Mutating a minibinder against a lipoyl-binding domain-containing protein

The target is a lipoyl-binding domain-containing protein from Chloroflexota.

Target sequence: MKTTFDTQTIELNPSDDGYIAVVNGKTVTVQVIRAANGRMDLLIDGQRVTAHVSSDVAKRWVTLNGQTLMLTKTSGAKKGVRHDHAGGLIAPMPGQIRSVSVSVGEAVKKGQTLLTMEAMKMEIRIQALKDGVVKSVSVTQGQTVEREQILVEVE

Starting binder: DDDFFKQLKESMLKVMRKELGIDDEELEEAFEDYQEQMEDFMKQMAKEGGEISGFELAIMYIVGMFVYFMFFAEDNQ

Predicted complex (target, then binder):
């Protein structure tokens, strides 16, 4: 079966409030309202669109308008490489620190949220990669951080 | 249209380079992975006899892109 997509074109550019998509020469505004708790709400040309996101360790299921897209990061093993400078957790992208939930000397468990940051107009949780003790906290609430900036060190 | 993925790649590179602050090589690898997964989705949908409008497909690509790159960027290894 041939899809109707063969003649479609799409272009996406950032704007102050979100993004502007051009689909077959027609301009469509896209704004992410919220992305949390397994739900993403968008405004597309002012019309509300809701996507539901179910998650597993290596998989995300995105359900939109009765269609489900499964996205997998490469393999079940973690193949994404993040530089671990001196054993530190780093910022995955530029953003602003929203909260810091741990202190130096605190014991933490793998998967425990250590801090949160805002990026791409959504909250991102920075979680411990292993059980350990917080060695240092290099950021404070409200601080702007850059990609790969060290945030917290766990030993 | 086999040129659709090329156009999407160009647009995604412009957006994600600025939003994520990652280098072009890492971004290219991420896009190729995303493109392969979207192609698999399209093949599966076609096997199930589904049809989707070009507009609906474009929205799915845009939403999937945000989820993929959020997922990619949040992967803390």
């Amino acid at each position: 079966m041939k899809t109707t997509f063969d003649t479609q074109t799409i272009e996406l550019n950032p704007s102050d409030d979100g993004y502007i998509a051009v689909v077959n020469g027609k301009t469509v505004t896209v704004q992410v309202i919220r992305a949390a708790n397994g739900r993403m709400d968008l405004l597309i040309d002012g019309q509300r669109v809701t996507a539901h996101v179910s998650s597993d360790v290596a998989k995300r299921w995105v359900t939109l308008n009765g269609q489900t897209l499964m996205l997998t990061k490469t393999s079940g093993a973690k193949k994404g490489v993040r530089h671990d400078h001196a054993g530190g957790l780093i910022a995955p992208m530029p953003g602003q620190i929203r909260s810091v939930s741990v202190s130096v000397g605190e014991a933490v468990k793998k998967g425990q949220t250590l801090l949160t940051m805002e990026a791409m107009k959504m909250e991102i949780r920075i979680q411990a990669l292993k059980d350990g003790v917080v060695k240092s906290v290099s950021v404070t609430q409200g601080q702007t951080v850059e990609r790969e900036q060290i945030l917290v060190e766990v030993e | 249209d086999d040129d659709f993925f090329k156009q999407l790649k160009e647009s995604m590179l412009k957006v994600m380079r600025k939003e994520l602050g990652i280098d072009d090589e890492e971004l290219e690898e991420a896009f190729e992975d995303y493109q392969e997964q979207m192609e698999d989705f399209m093949k599966q949908m076609a096997k199930e006899g589904g049809e989707i409008s070009g507009f609906e497909l474009a929205i799915m690509y845009i939403v999937g892109m945000f989820v993929y790159f959020m997922f990619f960027a949040e992967d803390n290894q």

All structures and outcomes here are computed predictions, and none has been checked by experiment.

1. What does S11V+D33L do to the starting binder, the first incumbent? Prediction: computed binding is essentially unchanged, and the incumbent stays. Binder Val11 lies against target Glu11 and Leu12 as serine did, but has no hydroxyl to hydrogen-bond with the Leu12 backbone. Binder position 33 only grazes the target either way. New packing by binder Met70 may offset the lost bond.

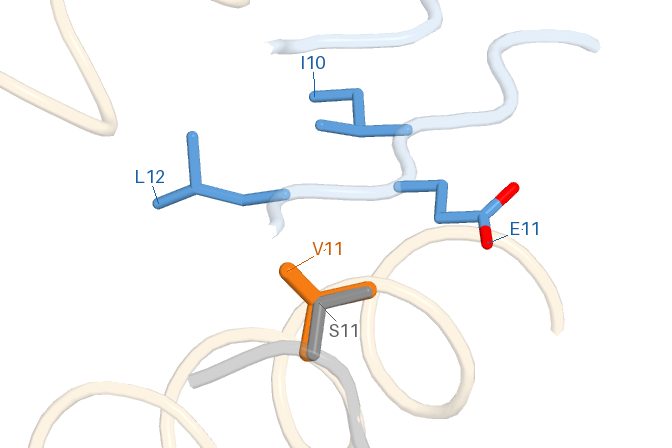
S11V beside target Ile10, Glu11 and Leu12, with the old side chain gray, the new one orange and target residues blue. In every panel, a dashed line is a polar contact in that particular model; the text goes by what most predictions agree on, which may be fewer bonds.

2. How does G50S+F71W fare? Prediction: the mutant outperforms in silico and becomes the incumbent. In the binder's third helix, Phe71 rested on target Ala58, Arg60 and Lys73. Tryptophan keeps these and adds target Lys59, Leu71 and Thr72, its broader ring suiting the long aliphatic stems of lysine and arginine. Binder loop residue Ser50 makes no lasting contact, so tryptophan is the likelier cause, though it is not tested alone.

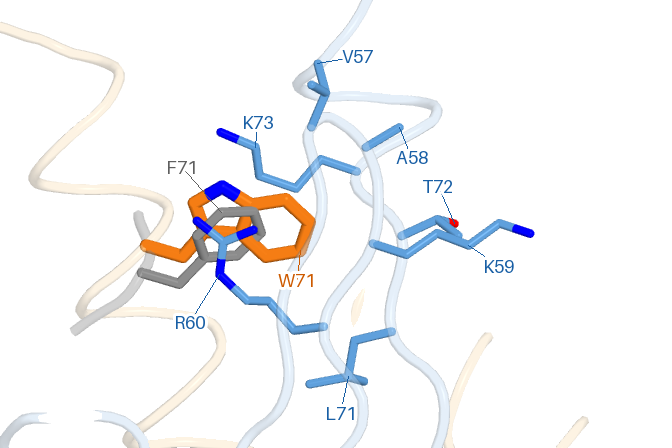
F71W among target Ala58, Lys59, Arg60, Leu71, Thr72 and Lys73.

3. What follows from F4I+E19Q+V67I+E74A? Prediction: computed binding goes down sharply, and the incumbent stays. The mutant has no reliable placement on the target, so only the old contacts offer clues. Binder Phe4 covered target Phe5 and Gln8 through Ile10, binder Glu19 hydrogen-bonded to target Tyr19, and binder Glu74 was peripheral. Binder Val67 sat among target Val53, Arg60, Val62 and Leu71, where an extra carbon might crowd, but blame cannot be assigned.

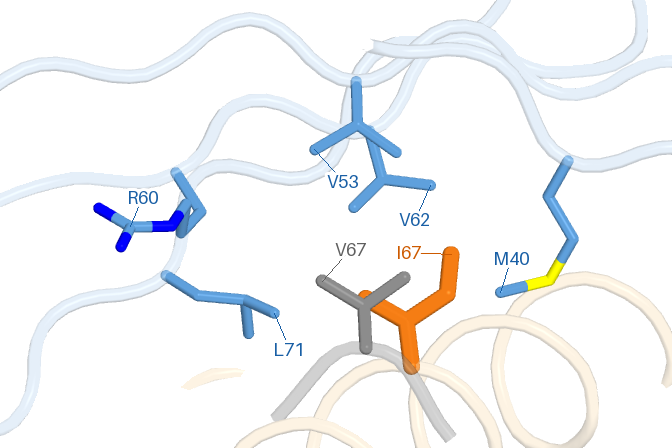
V67I, laid onto the earlier design's pose, with target Met40, Val53, Arg60, Val62 and Leu71.

4. What is the effect of I22V+F66Y? Prediction: predicted affinity falls, and neither mutation is kept. Binder Val22 still meets target Arg147. Binder Tyr66 retains phenylalanine's contacts with target Tyr19, Met120 and Met122, adds target Val32 and Met40, and hydrogen-bonds to the Met120 backbone. However, the binder shifts, and its Phe4 and Met12 lose packing. Fitting a hydroxyl into this greasy patch may cost more than the bond repays.

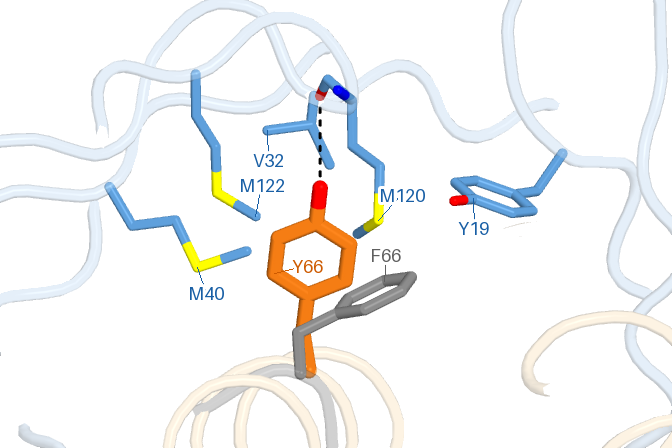
F66Y with target Tyr19, Val32, Met40, Met120 and Met122.

5. How does F4Y+E19L+E74S compare with the incumbent? Prediction: it underperforms in silico and is dropped. The binder moves, and of Phe4's contacts, its Tyr4 holds only target Phe5. Binder Leu19 cannot make glutamate's hydrogen bond to target Tyr19 and leaves target Met120, while binder Ser74 has no regular partner. The first helix seems to lose its grip at both ends.

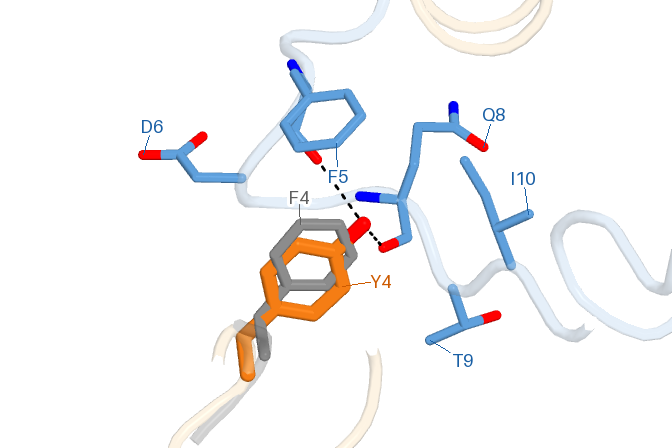
F4Y, with the old binder laid onto the new pose, near target Phe5, Gln8, Thr9 and Ile10.

6. What happens with G64V+W71S? Prediction: predicted affinity is lower, so the incumbent remains. Binder Val64 packs against target Leu69 and Leu71, which glycine only skimmed. Binder Ser71, though, gives up tryptophan's broad footprint and touches only target Lys73, with a hydrogen bond, and the binder repositions. This fits a preference for a large ring at 71, although valine could also be nudging the helix away.

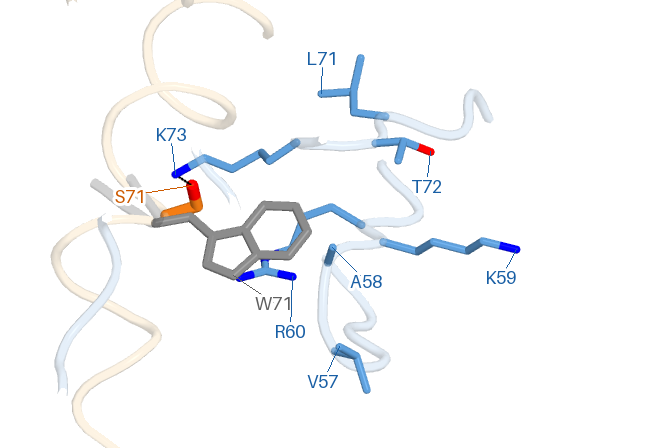
W71S with target Ala58, Lys59, Arg60, Leu71, Thr72 and Lys73.

7. Where does D1Y+G21Q+M60L+Q77W lead? Prediction: computed binding goes down, and the mutant is set aside. Binder Met60 spanned target Leu64, Gln67 and Leu69, whereas the shorter, branched leucine reaches only Leu64 in an altered pose. Binder Trp77 loses glutamine's contacts with target Ile90 and Pro92, and the binder's Tyr1 and Gln21 offer almost nothing. Lost packing at 60 and 77 is a plausible cause.

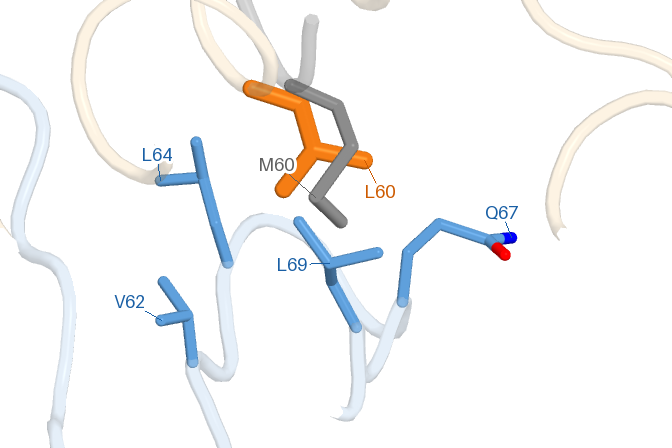
M60L near target Val62, Leu64, Gln67 and Leu69.

8. What comes of V15F+I62L? Prediction: the mutant underperforms in silico and is not carried forward. Binder Val15 nestled against target Leu12 and Tyr19, but phenylalanine merely brushes Tyr19. Binder Leu62 reaches target Tyr19 and Val30, where isoleucine made little contact, yet the binder shifts and its Phe4 and Leu8 lose packing on target Gln8 through Ile10. The ring may be too bulky for the first helix to stay seated.

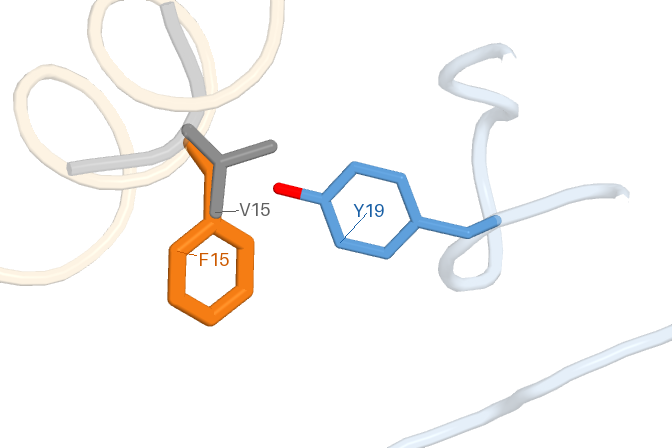
V15F, with the old binder laid onto the new pose, beside target Tyr19.

9. How does the binder respond to F4E+M12Y+E19I? Prediction: predicted affinity falls, leaving the incumbent in place. In the changed pose, none of the three new side chains holds a contact. The binder loses Phe4's packing around target Ile10, Met12's on target Leu12 and Glu19's hydrogen bond to target Tyr19. A charged glutamate is probably a poor substitute for an aromatic ring, and isoleucine's side chain cannot hydrogen-bond.

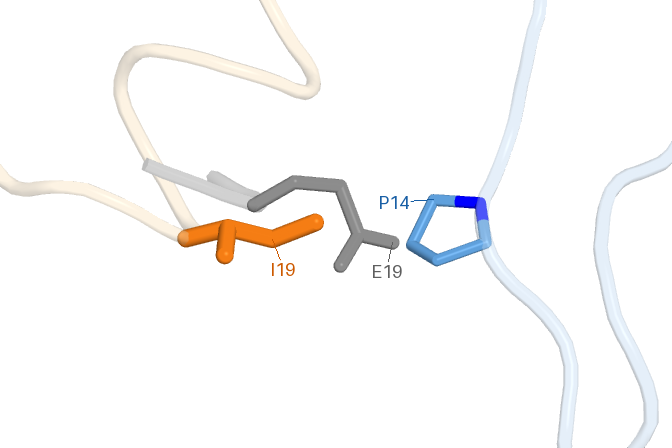
E19I, with the old binder laid onto the new pose, and target Pro14.

10. What does Q37E+E74Q do? Prediction: predicted affinity is much lower, and the mutant is discarded. Binder Glu37 keeps glutamine's packing on target Leu71 and Thr72 and its bond to the Thr72 backbone, while position 74 stays marginal. The contacts do not explain so large a drop. Possibly a charge at 37 is costly to bury, or binder Glu74's charge is useful near target Arg125.

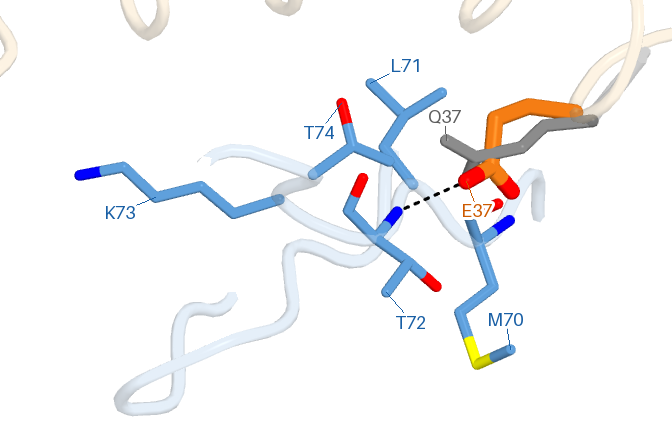
Q37E beside target Met70, Leu71, Thr72, Lys73 and Thr74.

11. What is the result of M60D+E74N? Prediction: computed binding goes down steeply, and the incumbent stands. No dependable complex emerges. Aspartate would put a short, charged group where binder Met60 lay against target Leu64, Gln67 and Leu69, a likely penalty among leucines. The binder also loses Glu74's charge again, and the two effects cannot be separated.

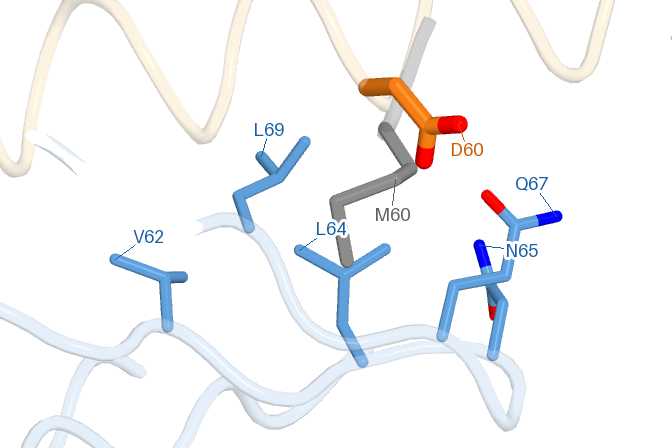
M60D near target Val62, Leu64, Asn65, Gln67 and Leu69.

12. How does Q37S+M42R+A46K perform? Prediction: predicted affinity rises, and this mutant becomes the incumbent. All three sites lie in the binder's second helix. Its Ser37 keeps the bond to the target Thr72 backbone and the packing on target Leu71 with a smaller, neutral side chain. Binder Arg42 loosens methionine's contact with target Phe5, and binder Lys46 stays clear, like alanine. The benefit may be indirect: binder Glu26 gains a salt bridge to target Arg147, and binder Asp33 a bond to the target Thr74 backbone.

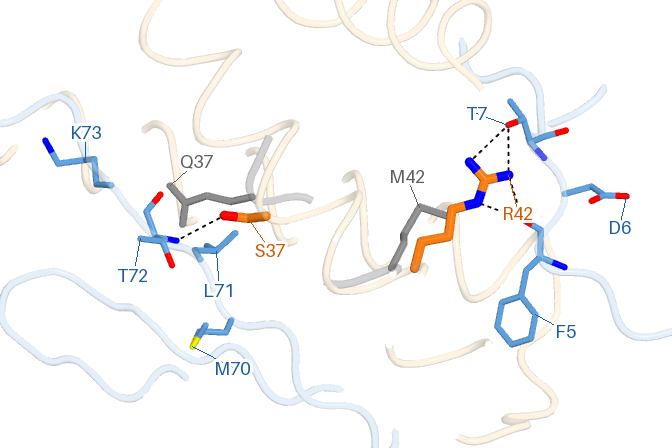
Q37S and M42R with target Phe5, Asp6, Thr7, Leu71 and Thr72.

13. What about G54L+I62A+D75S? Prediction: predicted affinity is lower, and all three are dropped. Binder Leu54 adds packing on target Gln8, Ile10 and Val23, and binder Ala62 still meets target Val30 while adding target Tyr19. But binder Ser75 forfeits aspartate's salt bridge to target Lys73, and the binder's Leu8, Met16 and Leu20 lose contacts. These losses may outweigh the added packing.

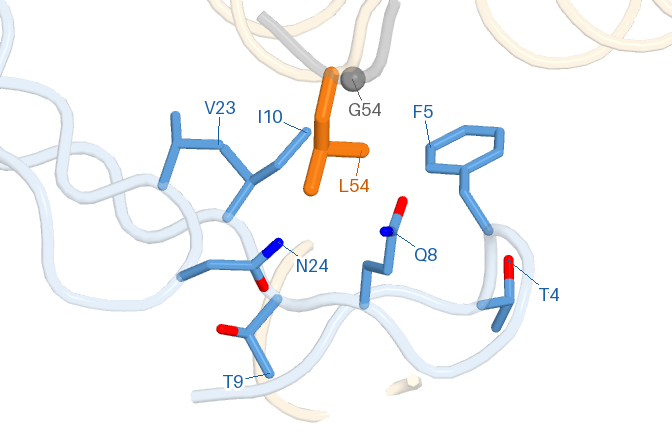
G54L near target Phe5, Gln8, Ile10, Val23 and Asn24.

14. How does A58G+M70Q turn out? Prediction: computed binding goes up, making it the incumbent. Binder Met70 packed against target Ala35, Met120 and Met122. Glutamine keeps Met122, and its amide hydrogen-bonds to the backbones of target Ala35 and Glu123. Binder Gly58 gives up alanine's packing on target Ile10 and Val23, but may let the helix settle closer, since binder Phe55 now reaches Val23 and the binder Gly54 backbone bonds to target Gln8. Either mutation could be responsible.

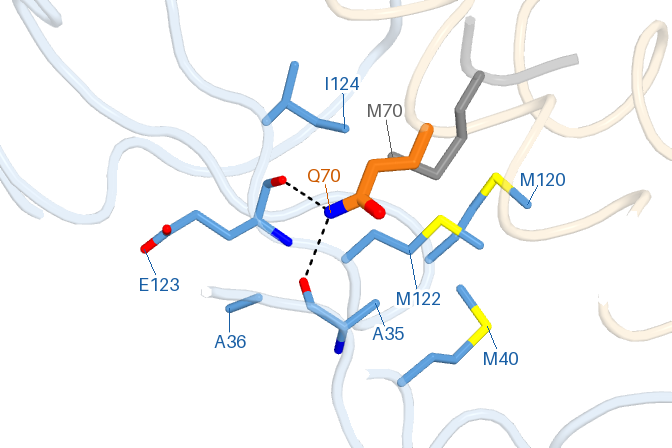
M70Q with target Ala35, Met120, Met122 and Glu123.

15. What does Q7D+V15F+S37F+Y61I bring? Prediction: the mutant underperforms in silico by a wide margin and is not kept. The binder shifts, with its Phe15 adding target Met1 and Pro14, its Phe37 adding target Val62, and its Ile61 settling on target Phe5 and Ile10. Meanwhile, the hydrogen bonds from binder Gln7 and Ser37 to the backbones of target Ile10 and Thr72 vanish, and binder Phe4 leaves its patch. The new hydrophobic contacts apparently cannot replace those anchors.

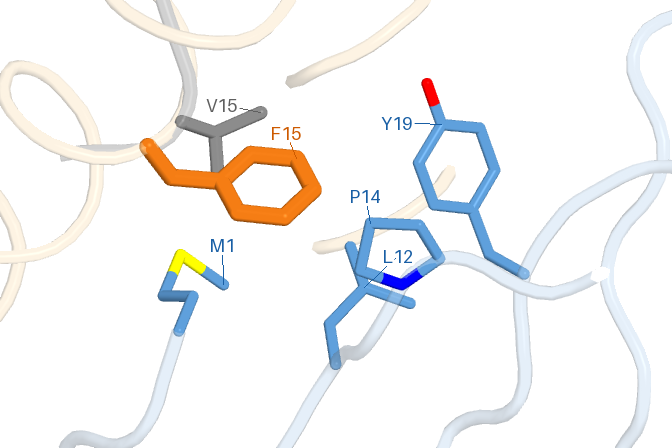
V15F, with the old binder laid onto the new pose, among target Met1, Leu12, Pro14 and Tyr19.

16. What happens with K18R+G21D+I52M+F69L? Prediction: predicted affinity is higher, and the mutant takes over as incumbent. Binder Arg18 keeps lysine's contact with target Pro14, adds target Tyr19, and hydrogen-bonds to the backbones of target Ser15 and Gly18, as suits a guanidinium group with several donors. Binder Met52 firms up a faint contact with target Gln67, and binder Leu69 adds target Met122 to Met120. Binder Asp21 trades glycine's backbone bond to target Arg147 for packing, but sits near the like-charged target Glu148, so not every mutation need be helping.

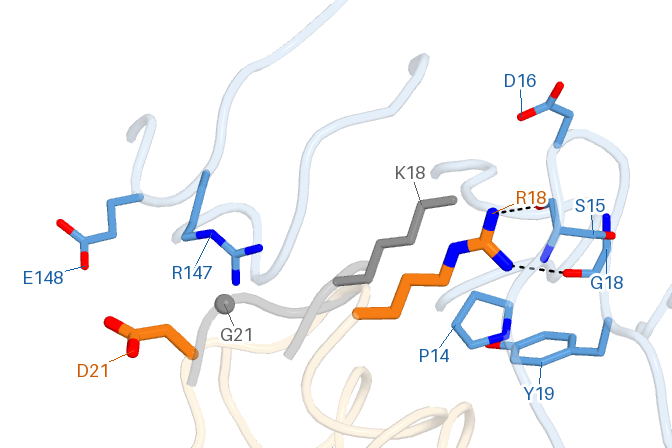
K18R and G21D with target Pro14, Ser15, Gly18, Tyr19, Arg147 and Glu148.

This mutant is the best overall, with a confidently modelled interface and predicted affinity far above the start. It carries K18R+G21D+Q37S+M42R+A46K+G50S+I52M+A58G+F69L+M70Q+F71W.

Final binder: DDDFFKQLKESMLKVMRRELDIDDEELEEAFEDYQESMEDFRKQMKKEGSEMSGFELGIMYIVGMFVYLQWFAEDNQ

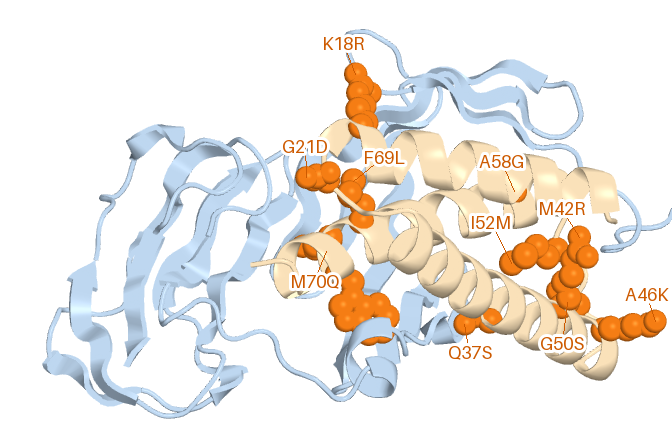
The final complex, with the target pale blue, the binder pale orange and side chains that differ from the start as orange spheres.

What does this target want from a binder? With the caveat that no mutation is tested alone, the predictions favor a largely hydrophobic third helix. That means binder Met60 across target Leu64 and Leu69, Phe66 near target Tyr19 and Met122, a compact Val67 against target Val53 and Val62, and a broad Trp71 over target Lys59, Arg60 and Lys73. In the binder's first helix, they favor Phe4 on target Ile10 and a small Val15 on target Tyr19.

Around this packing, they favor polar side chains that reach the target's backbone, namely binder Gln7, Arg18, Ser37 and Gln70. They also favor keeping the binder's Glu19, along with its Glu74 and Asp75, which form salt bridges with target Arg125 and Lys73 in the final model. They weigh against negative charge at binder positions 4, 37 and 60, phenylalanine at 15 or 37, a hydroxyl on the rings at 4 and 66, and extra packing that comes at the expense of established anchors.